Designing a minibinder against a PqqD family protein

The target, a PqqD family protein from a Myxococcales bacterium: MPQPERFALHSHARFRVIDGEGVFVLQESGEVLVVNRVAAAVVAGVREGASRAELVSRLVTRFDVEHARASQDVDALLQDLVAAGALVPTPDTSGSDR

The starting binder, 81 residues long: KYYEIRVRLKYIDDDFGTSTSGEADITFQFEEDDDGKLTLIGIDVDFLKVDIDMDKFKEIVKKVIKLLIEFIKENFKDLLQ

Co-folded model of the target and the binder:
């Protein structure tokens, strides 16, 4: 299955880190989603412009875990955040749209 | 004039999962005077799911409340559409 490589914070979502935990304010649904420190670090990387592959590579390096495991964990998190309305996939054509 | 802003909080304690370990509804109650000044007059918390230590979840809720008060005051007109 094709998987999105790049993501951005949803335009109607806000994200803050409080004591290492991540807090999303989802303005369209009126929900607040709180995620733990590991998930918050992944989201911080997304906001810095890191791709899915870069996020996976960082987890492999930081935790010395197998690439396939890190890939599964990152994919699951990103898919859940898209489903919750916190992130959106960004196509690689934004600057070159025809 | 009286306003309520309701927020659903979901806490996920799993590193990479979506299993909700805490859930609460937070209602912020505001009063706007004739000059347009907002005063927070009440906060109601309804704990819907607590699968973690209650004291830990209450602390998370308190931190989120402080963040949301600042957010609401900065974005009040947008939130009341």
């Amino acid at each position: 299955m094709p998987q999105p490589e790049r993501f951005a914070l949803h335009s109607h979502a806000r994200f803050r880190v409080i004591d290492g935990e991540g807090v999303f304010v989802l303005q369209e649904s009126g929900e607040v989603l709180v995620v733990n420190r590991v998930a918050a670090a992944v989201v911080a990387g997304v906001r810095e412009g890191a791709s899915r592959a870069e996020l996976v590579s960082r987890l492999v390096t930081r935790f010395d875990v197998e690439h396939a495991r890190a890939s599964q964990d990152v994919d699951a998190l990103l898919q859940d955040l898209v489903a919750a309305g916190a992130l959106v996939p960004t196509p690689d054509t934004s600057g070159s749209d025809r | 004039k009286y306003y309520e802003i309701r927020v659903r909080l979901k806490y996920i304690d799993d590193d990479f999962g979506t299993s909700t370990s805490g859930e609460a509804d937070i209602t912020f109650q505001f009063e706007e005077d004739d000059d347009g000044k907002l005063t927070l007059i009440g906060i109601d918390v309804d704990f819907l799911k607590v699968d973690i230590d209650m004291d830990k979840f209450k602390e998370i809720v308190k931190k989120v409340i402080k963040l949301l008060i600042e957010f609401i005051k900065e974005n009040f007109k947008d939130l009341l559409q």

The binder's first strand paired with the target's backbone from Gly30 to Val34. The loop after it reached toward the target's Asn36, Asp73 and Leu77, while a binder helix lay across the target's sheet, over Ile18, Val23, Val25 and Val32. All structures and outcomes here were computed, and none was tested experimentally.

1. With glutamine in place of the binder's Arg6, arginine in place of Asp15 and alanine in place of Lys63, the predicted interface was plausibly as stable as before. Position 15 lost its hydrogen bond to the target's Asn36 and brought a positive charge near its Arg69. Position 63 gave up a salt bridge to the target's Asp19. Those polar contacts seemed dispensable, but the starting design stayed.

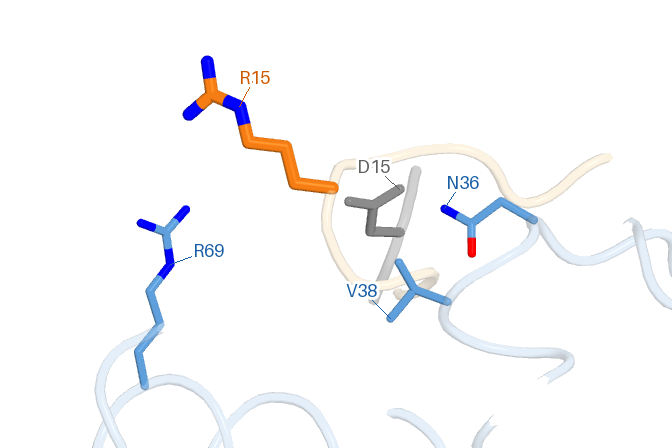
Arginine in place of Asp15 beside Asn36, Val38 and Arg69, with the old side chain gray, the new one orange and target residues blue. In every panel, a dashed line is a polar contact in that particular model; the text counts only contacts that most of the models share.

2. Here lysine in place of Phe16 and glutamine in place of Phe71 lowered predicted binding. The binder's Phe16 had nestled against the target's Val38, Leu59, Asp73 and Leu77, where lysine found no lasting contact. Glutamine only grazed the target's Arg14 and Val25, which Phe71 had covered. Losing nonpolar cover at either site could explain the drop.

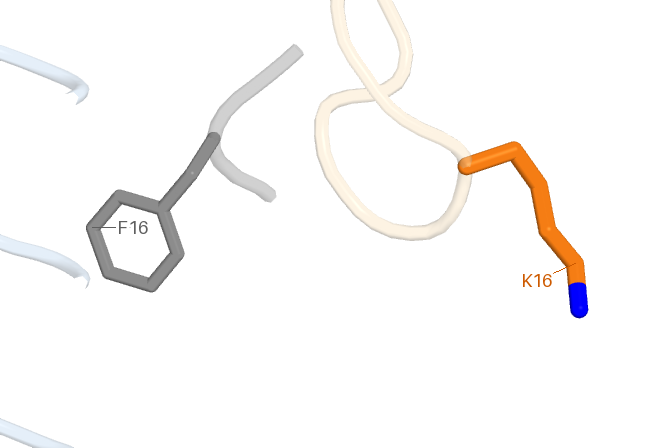
Lysine in place of Phe16, with the old binder laid onto the new pose and no target residue near enough to draw.

3. The binder bearing tryptophan in place of Arg6 and lysine in place of Gly17 was predicted to stick as well as the best design so far. Tryptophan, like arginine, only brushed the target's Gly30, and lysine hardly reached its Asp80. Both positions seemed peripheral, and neither replacement was kept.

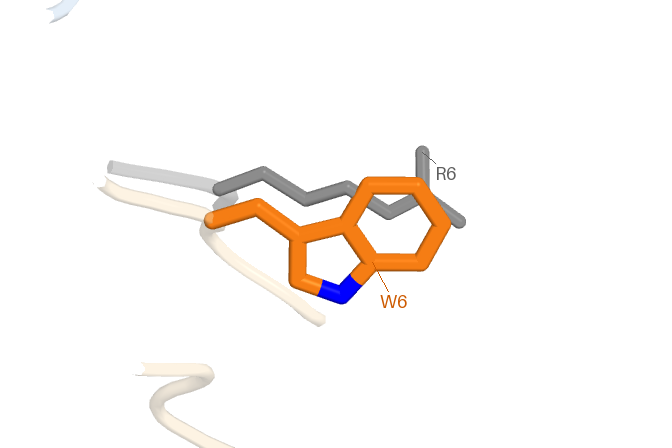
Tryptophan in place of Arg6, with no target residue close enough to show.

4. Under valine in place of Leu38, glutamate in place of Met54 and leucine in place of Phe71, the modelled interface became neither stronger nor weaker. The first two positions lay off the interface. Leucine still rested on the target's Val25, though no longer on Arg14 or Gln27, suggesting that a smaller hydrophobic group could serve. The starting design remained.

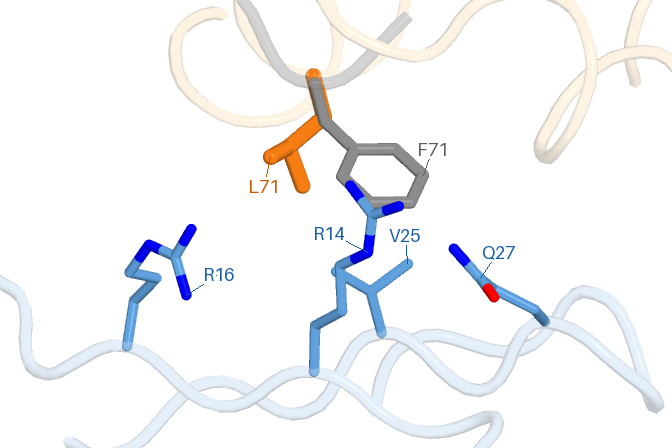
Leucine in place of Phe71, with the target's Arg14, Arg16, Val25 and Gln27.

5. Carrying alanine in place of Lys56, asparagine in place of Glu59 and again leucine in place of Phe71, the computed complex appeared as stable as the best design so far. Positions 56 and 59 made no lasting contact. Leucine again met the target's Val25, and the binder's Asn75 gained a hydrogen bond to the target's Arg14. Leucine thus looked tolerable twice, but was not adopted.

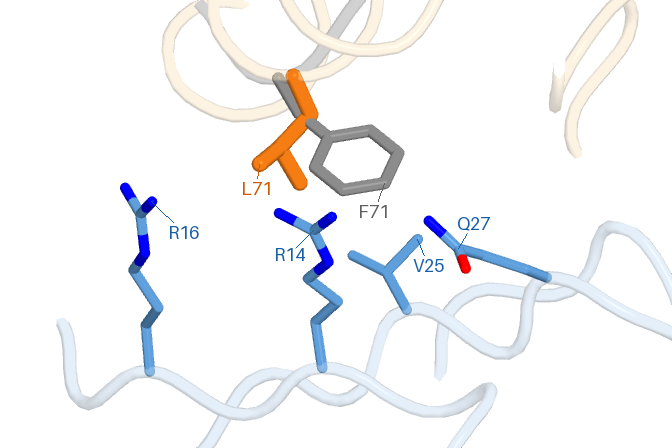
Leucine in place of Phe71 near the target's Arg14, Arg16, Val25 and Gln27.

6. With tyrosine in place of Val7, tryptophan in place of Leu9 and serine in place of Asp14, predicted affinity came out far behind. The binder's Val7 and Leu9 had sat against the target's Val32 and Val34, but the variant could not be placed reliably. Extra bulk may have obstructed strand pairing.

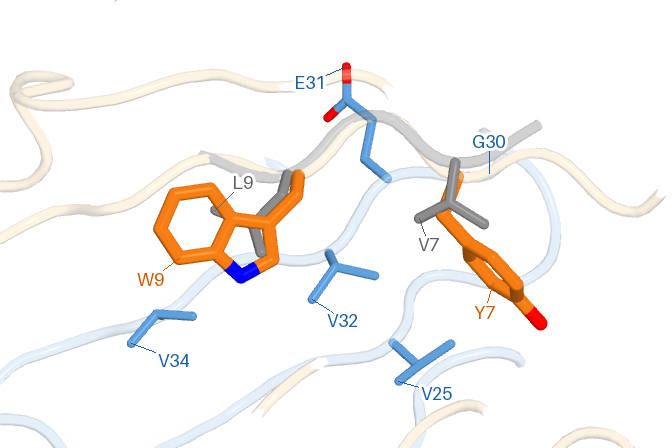
Tyrosine in place of Val7 and tryptophan in place of Leu9, with the target's Val25, Gly30, Glu31, Val32 and Val34.

7. After glycine in place of Arg8, methionine in place of Asp13 and valine in place of Leu68, the predicted interface was plausibly less stable. Glycine kept the backbone hydrogen bonds but had no side chain to lay on the target's Glu31. Position 13 lost its backbone bond to the target's Asn36, and the shorter valine left the target's Val25 and scarcely reached Val32. Any of these losses could have contributed.

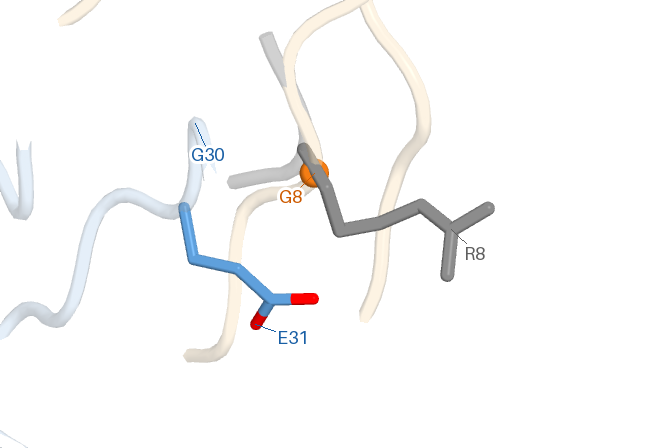
Glycine in place of Arg8, opposite the target's Gly30 and Glu31.

8. Here lysine in place of Arg8, arginine in place of Lys63 and isoleucine in place of Val64 reduced predicted binding. Position 8 lost its backbone bond to the target's Gly30 and its contact with Glu31. Arginine retained the salt bridge to the target's Asp19 but left Ile18, while isoleucine traded the target's Val32 for Val23 and Val34. Even conservative replacements apparently disturbed the fit.

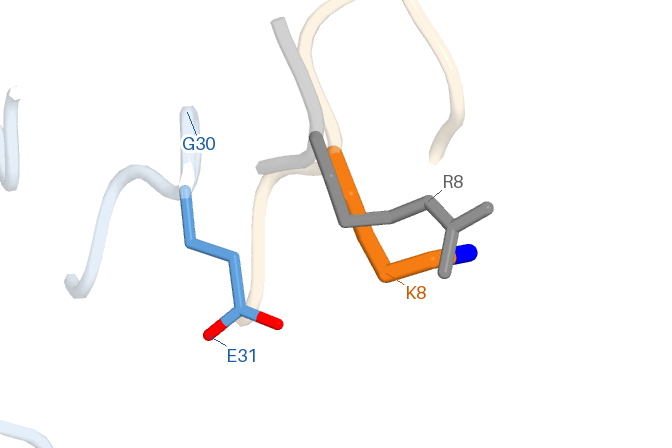
Lysine in place of Arg8, beside the target's Gly30 and Glu31.

9. The binder bearing phenylalanine in place of Val7 and tyrosine in place of Ile12 was predicted to stick far better, and became the best design so far. Phe7 covered the target's Gly30 as well as Val32, plausibly because glycine leaves room for a ring. Tyr12 kept the backbone bond to the target's Val34 but stopped leaning on Leu33. The binder's Phe16 moved off the target's Val38, Leu59 and Asp73 and onto Leu33, Val35 and Asp80. This reseating may have helped, though neither replacement was tested alone.

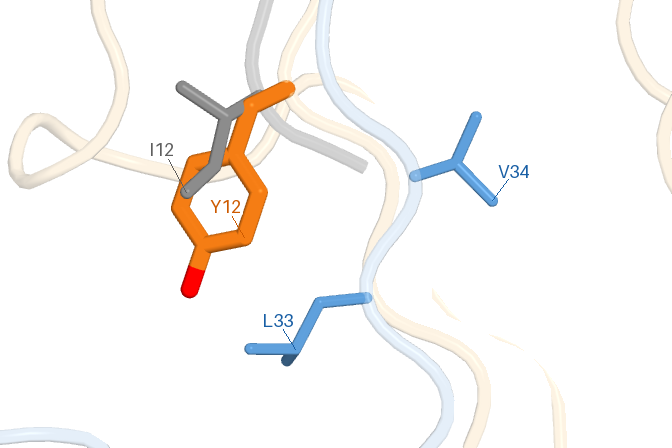
Tyrosine in place of Ile12, with the target's Leu33 and Val34.

10. Under methionine in place of Lys10, threonine in place of Asp13 and tryptophan in place of Val64, the modelled interface became much weaker. Methionine preserved the packing and backbone bonds but could not form lysine's salt bridge to the target's Glu31. Threonine gained a backbone bond to the target's Asn36, and tryptophan pressed on its Ile18, Val23 and Val34. The lost charge pair or crowding under the helix may have outweighed these additions.

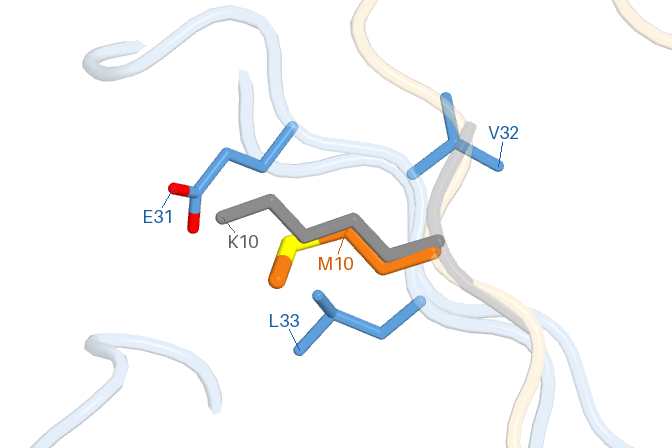
Methionine in place of Lys10, with the target's Glu31, Val32 and Leu33.

11. Carrying valine in place of Asp14 and phenylalanine in place of Leu68, the computed complex appeared far less stable. The binder shifted, and valine settled against the target's Val38, Ala39, Asp73 and Leu77. However, position 68 came off the target's Val25 and Val32, the binder's Phe7 and Arg8 left the target's Gly30, and Phe16 left its Leu33. The new contacts apparently could not compensate.

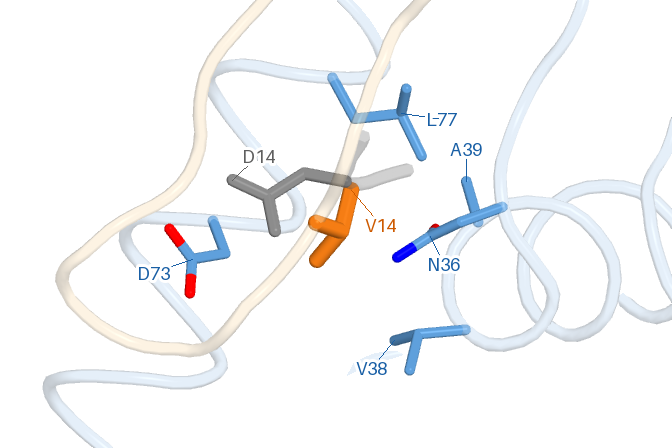
Valine in place of Asp14 near the target's Asn36, Val38, Ala39, Asp73 and Leu77, with the old binder laid onto the new pose.

12. With tryptophan in place of Phe16, asparagine in place of Val64 and tyrosine in place of Glu74, predicted affinity fell far behind. Tryptophan abandoned the hollow around the target's Leu33, Val35 and Leu81 for Val38, Leu59 and Asp73, hydrogen bonding to the last. Perhaps it was too large for that hollow. Asparagine put a polar group against the target's nonpolar Val23, another possible cost, while tyrosine made no lasting contact.

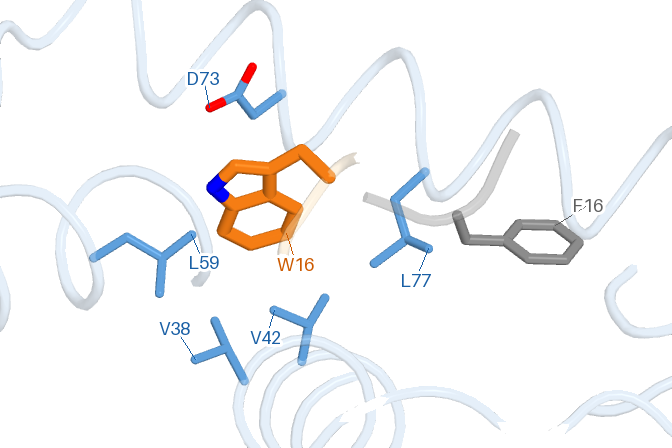
Tryptophan in place of Phe16 with the target's Val38, Val42, Leu59, Asp73 and Leu77, the old binder overlaid on the new pose.

13. After tryptophan in place of Leu9 and histidine in place of Glu74, the predicted interface was plausibly much less stable. As in round 6, no reliable binding arrangement emerged. The binder's Glu74 had only skimmed the target's Arg16, so the likelier cause was the replacement both rounds shared, a bulky ring where leucine had fitted against the target's Val34.

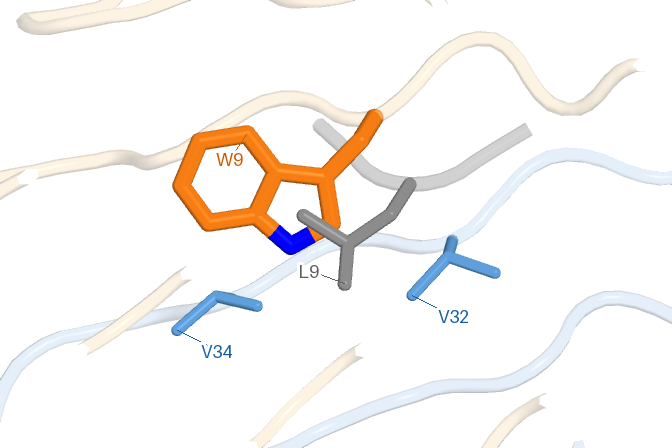
Tryptophan in place of Leu9, with the target's Val32 and Val34.

14. Here methionine in place of Lys1, tyrosine in place of Phe71 and aspartate in place of Asn75 raised predicted binding, and all three were carried forward. Met1 stayed off the interface, and Tyr71 kept a ring on the target's Arg14 and Val25. Asp75 formed a salt bridge with that Arg14, which asparagine had hardly reached, and the binder's Glu70 gained another with the target's Arg16. Matching these charges was a plausible source of the gain.

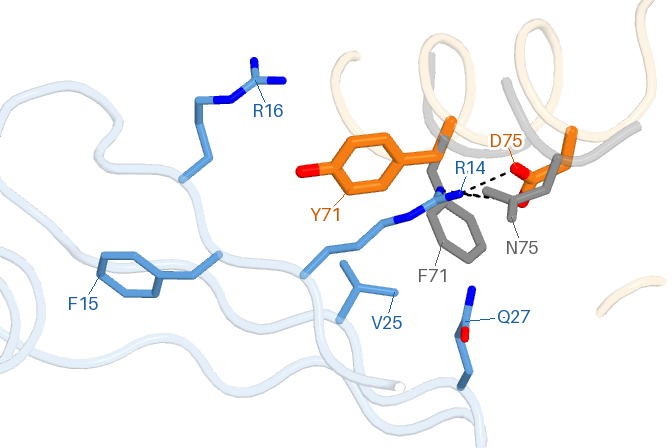
Tyrosine in place of Phe71 and aspartate in place of Asn75, with the target's Arg14, Phe15, Arg16, Val25 and Gln27.

15. The binder bearing lysine in place of Asp15, serine in place of Ile43 and glutamate in place of Lys62 was predicted to stick worse than the best design so far. Lysine removed a like charge near the target's Asp73, though it only grazed that residue. The other positions lay off the interface, so the contacts did not explain the loss.

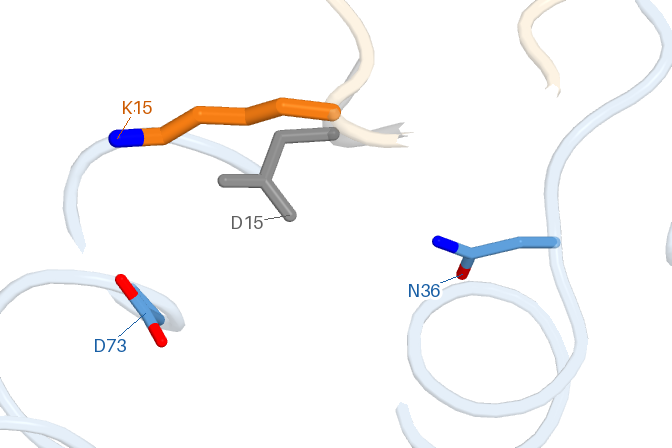
Lysine in place of Asp15, near the target's Asn36 and Asp73.

16. Under glutamine in place of Arg8, leucine in place of Ile60 and proline in place of Glu70, the modelled interface became weaker. Glutamine kept the backbone bonds, and leucine still met the target's Val34. Proline removed the salt bridge to the target's Arg16 and, lacking a backbone amide hydrogen, may also have strained the helix.

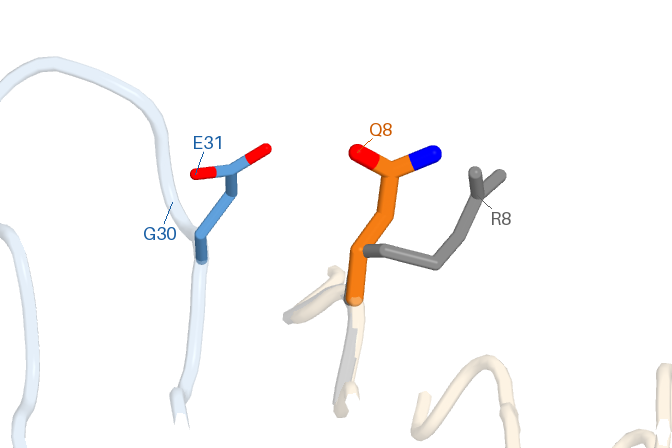
Glutamine in place of Arg8, with the target's Gly30 and Glu31.

17. Carrying tryptophan in place of Arg6, lysine in place of Leu9 and arginine in place of Lys10, the computed complex appeared far less stable. The strand slipped, so that position 6 took over backbone pairing with the target's Val32. Lysine hardly met the target's Val34, and position 10 lost its contacts. Since tryptophan at position 6 had been tolerated in round 3, the other replacements were the likelier causes.

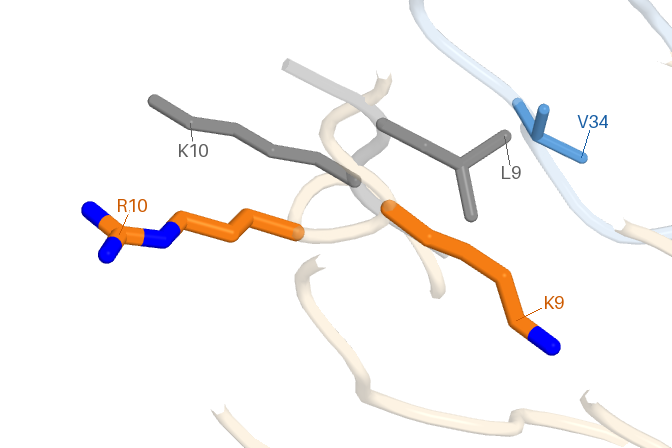
Arginine in place of Lys10 and lysine in place of Leu9 near the target's Val34, with the old binder laid onto the new pose.

The best design overall came from round 14 and carried Met1, Phe7, Tyr12, Tyr71 and Asp75. It had a confidently modelled interface and was predicted to bind far better than the start.

Its sequence: MYYEIRFRLKYYDDDFGTSTSGEADITFQFEEDDDGKLTLIGIDVDFLKVDIDMDKFKEIVKKVIKLLIEYIKEDFKDLLQ

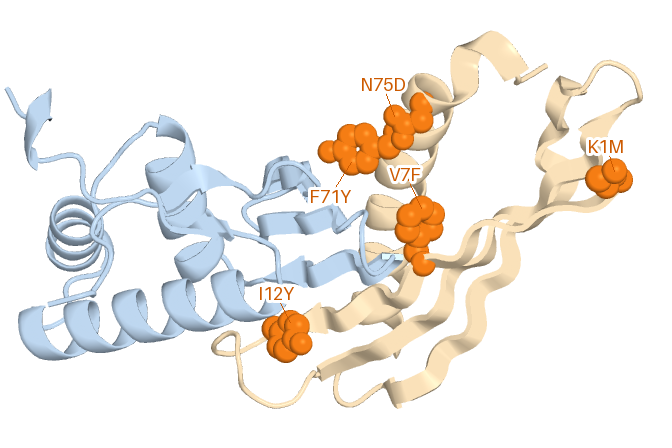
The final complex, with the target pale blue, the binder pale orange and side chains that differ from the start as orange spheres.

For this target, the predictions favored a binder strand paired through positions 8, 10 and 12. Along it, they favored Phe7 over the target's Gly30 and Val32, Leu9 against Val34, and Lys10 opposite Glu31. Tyr12 accompanied the seating of the binder's Phe16 among the target's Leu33, Val35, Leu77 and Leu81. On the helix, they favored aliphatic side chains at 60, 64, 67 and 68, a hydrophobic or aromatic group at 71, and acids at 70 and 75 facing the target's Arg16 and Arg14.

The predictions disfavored designs with tryptophan or lysine at 9 or 16, proline at 70, or any tested replacement of Arg8, Lys10, Val64 or Leu68. Because replacements always came in groups, these individual preferences remained inferences.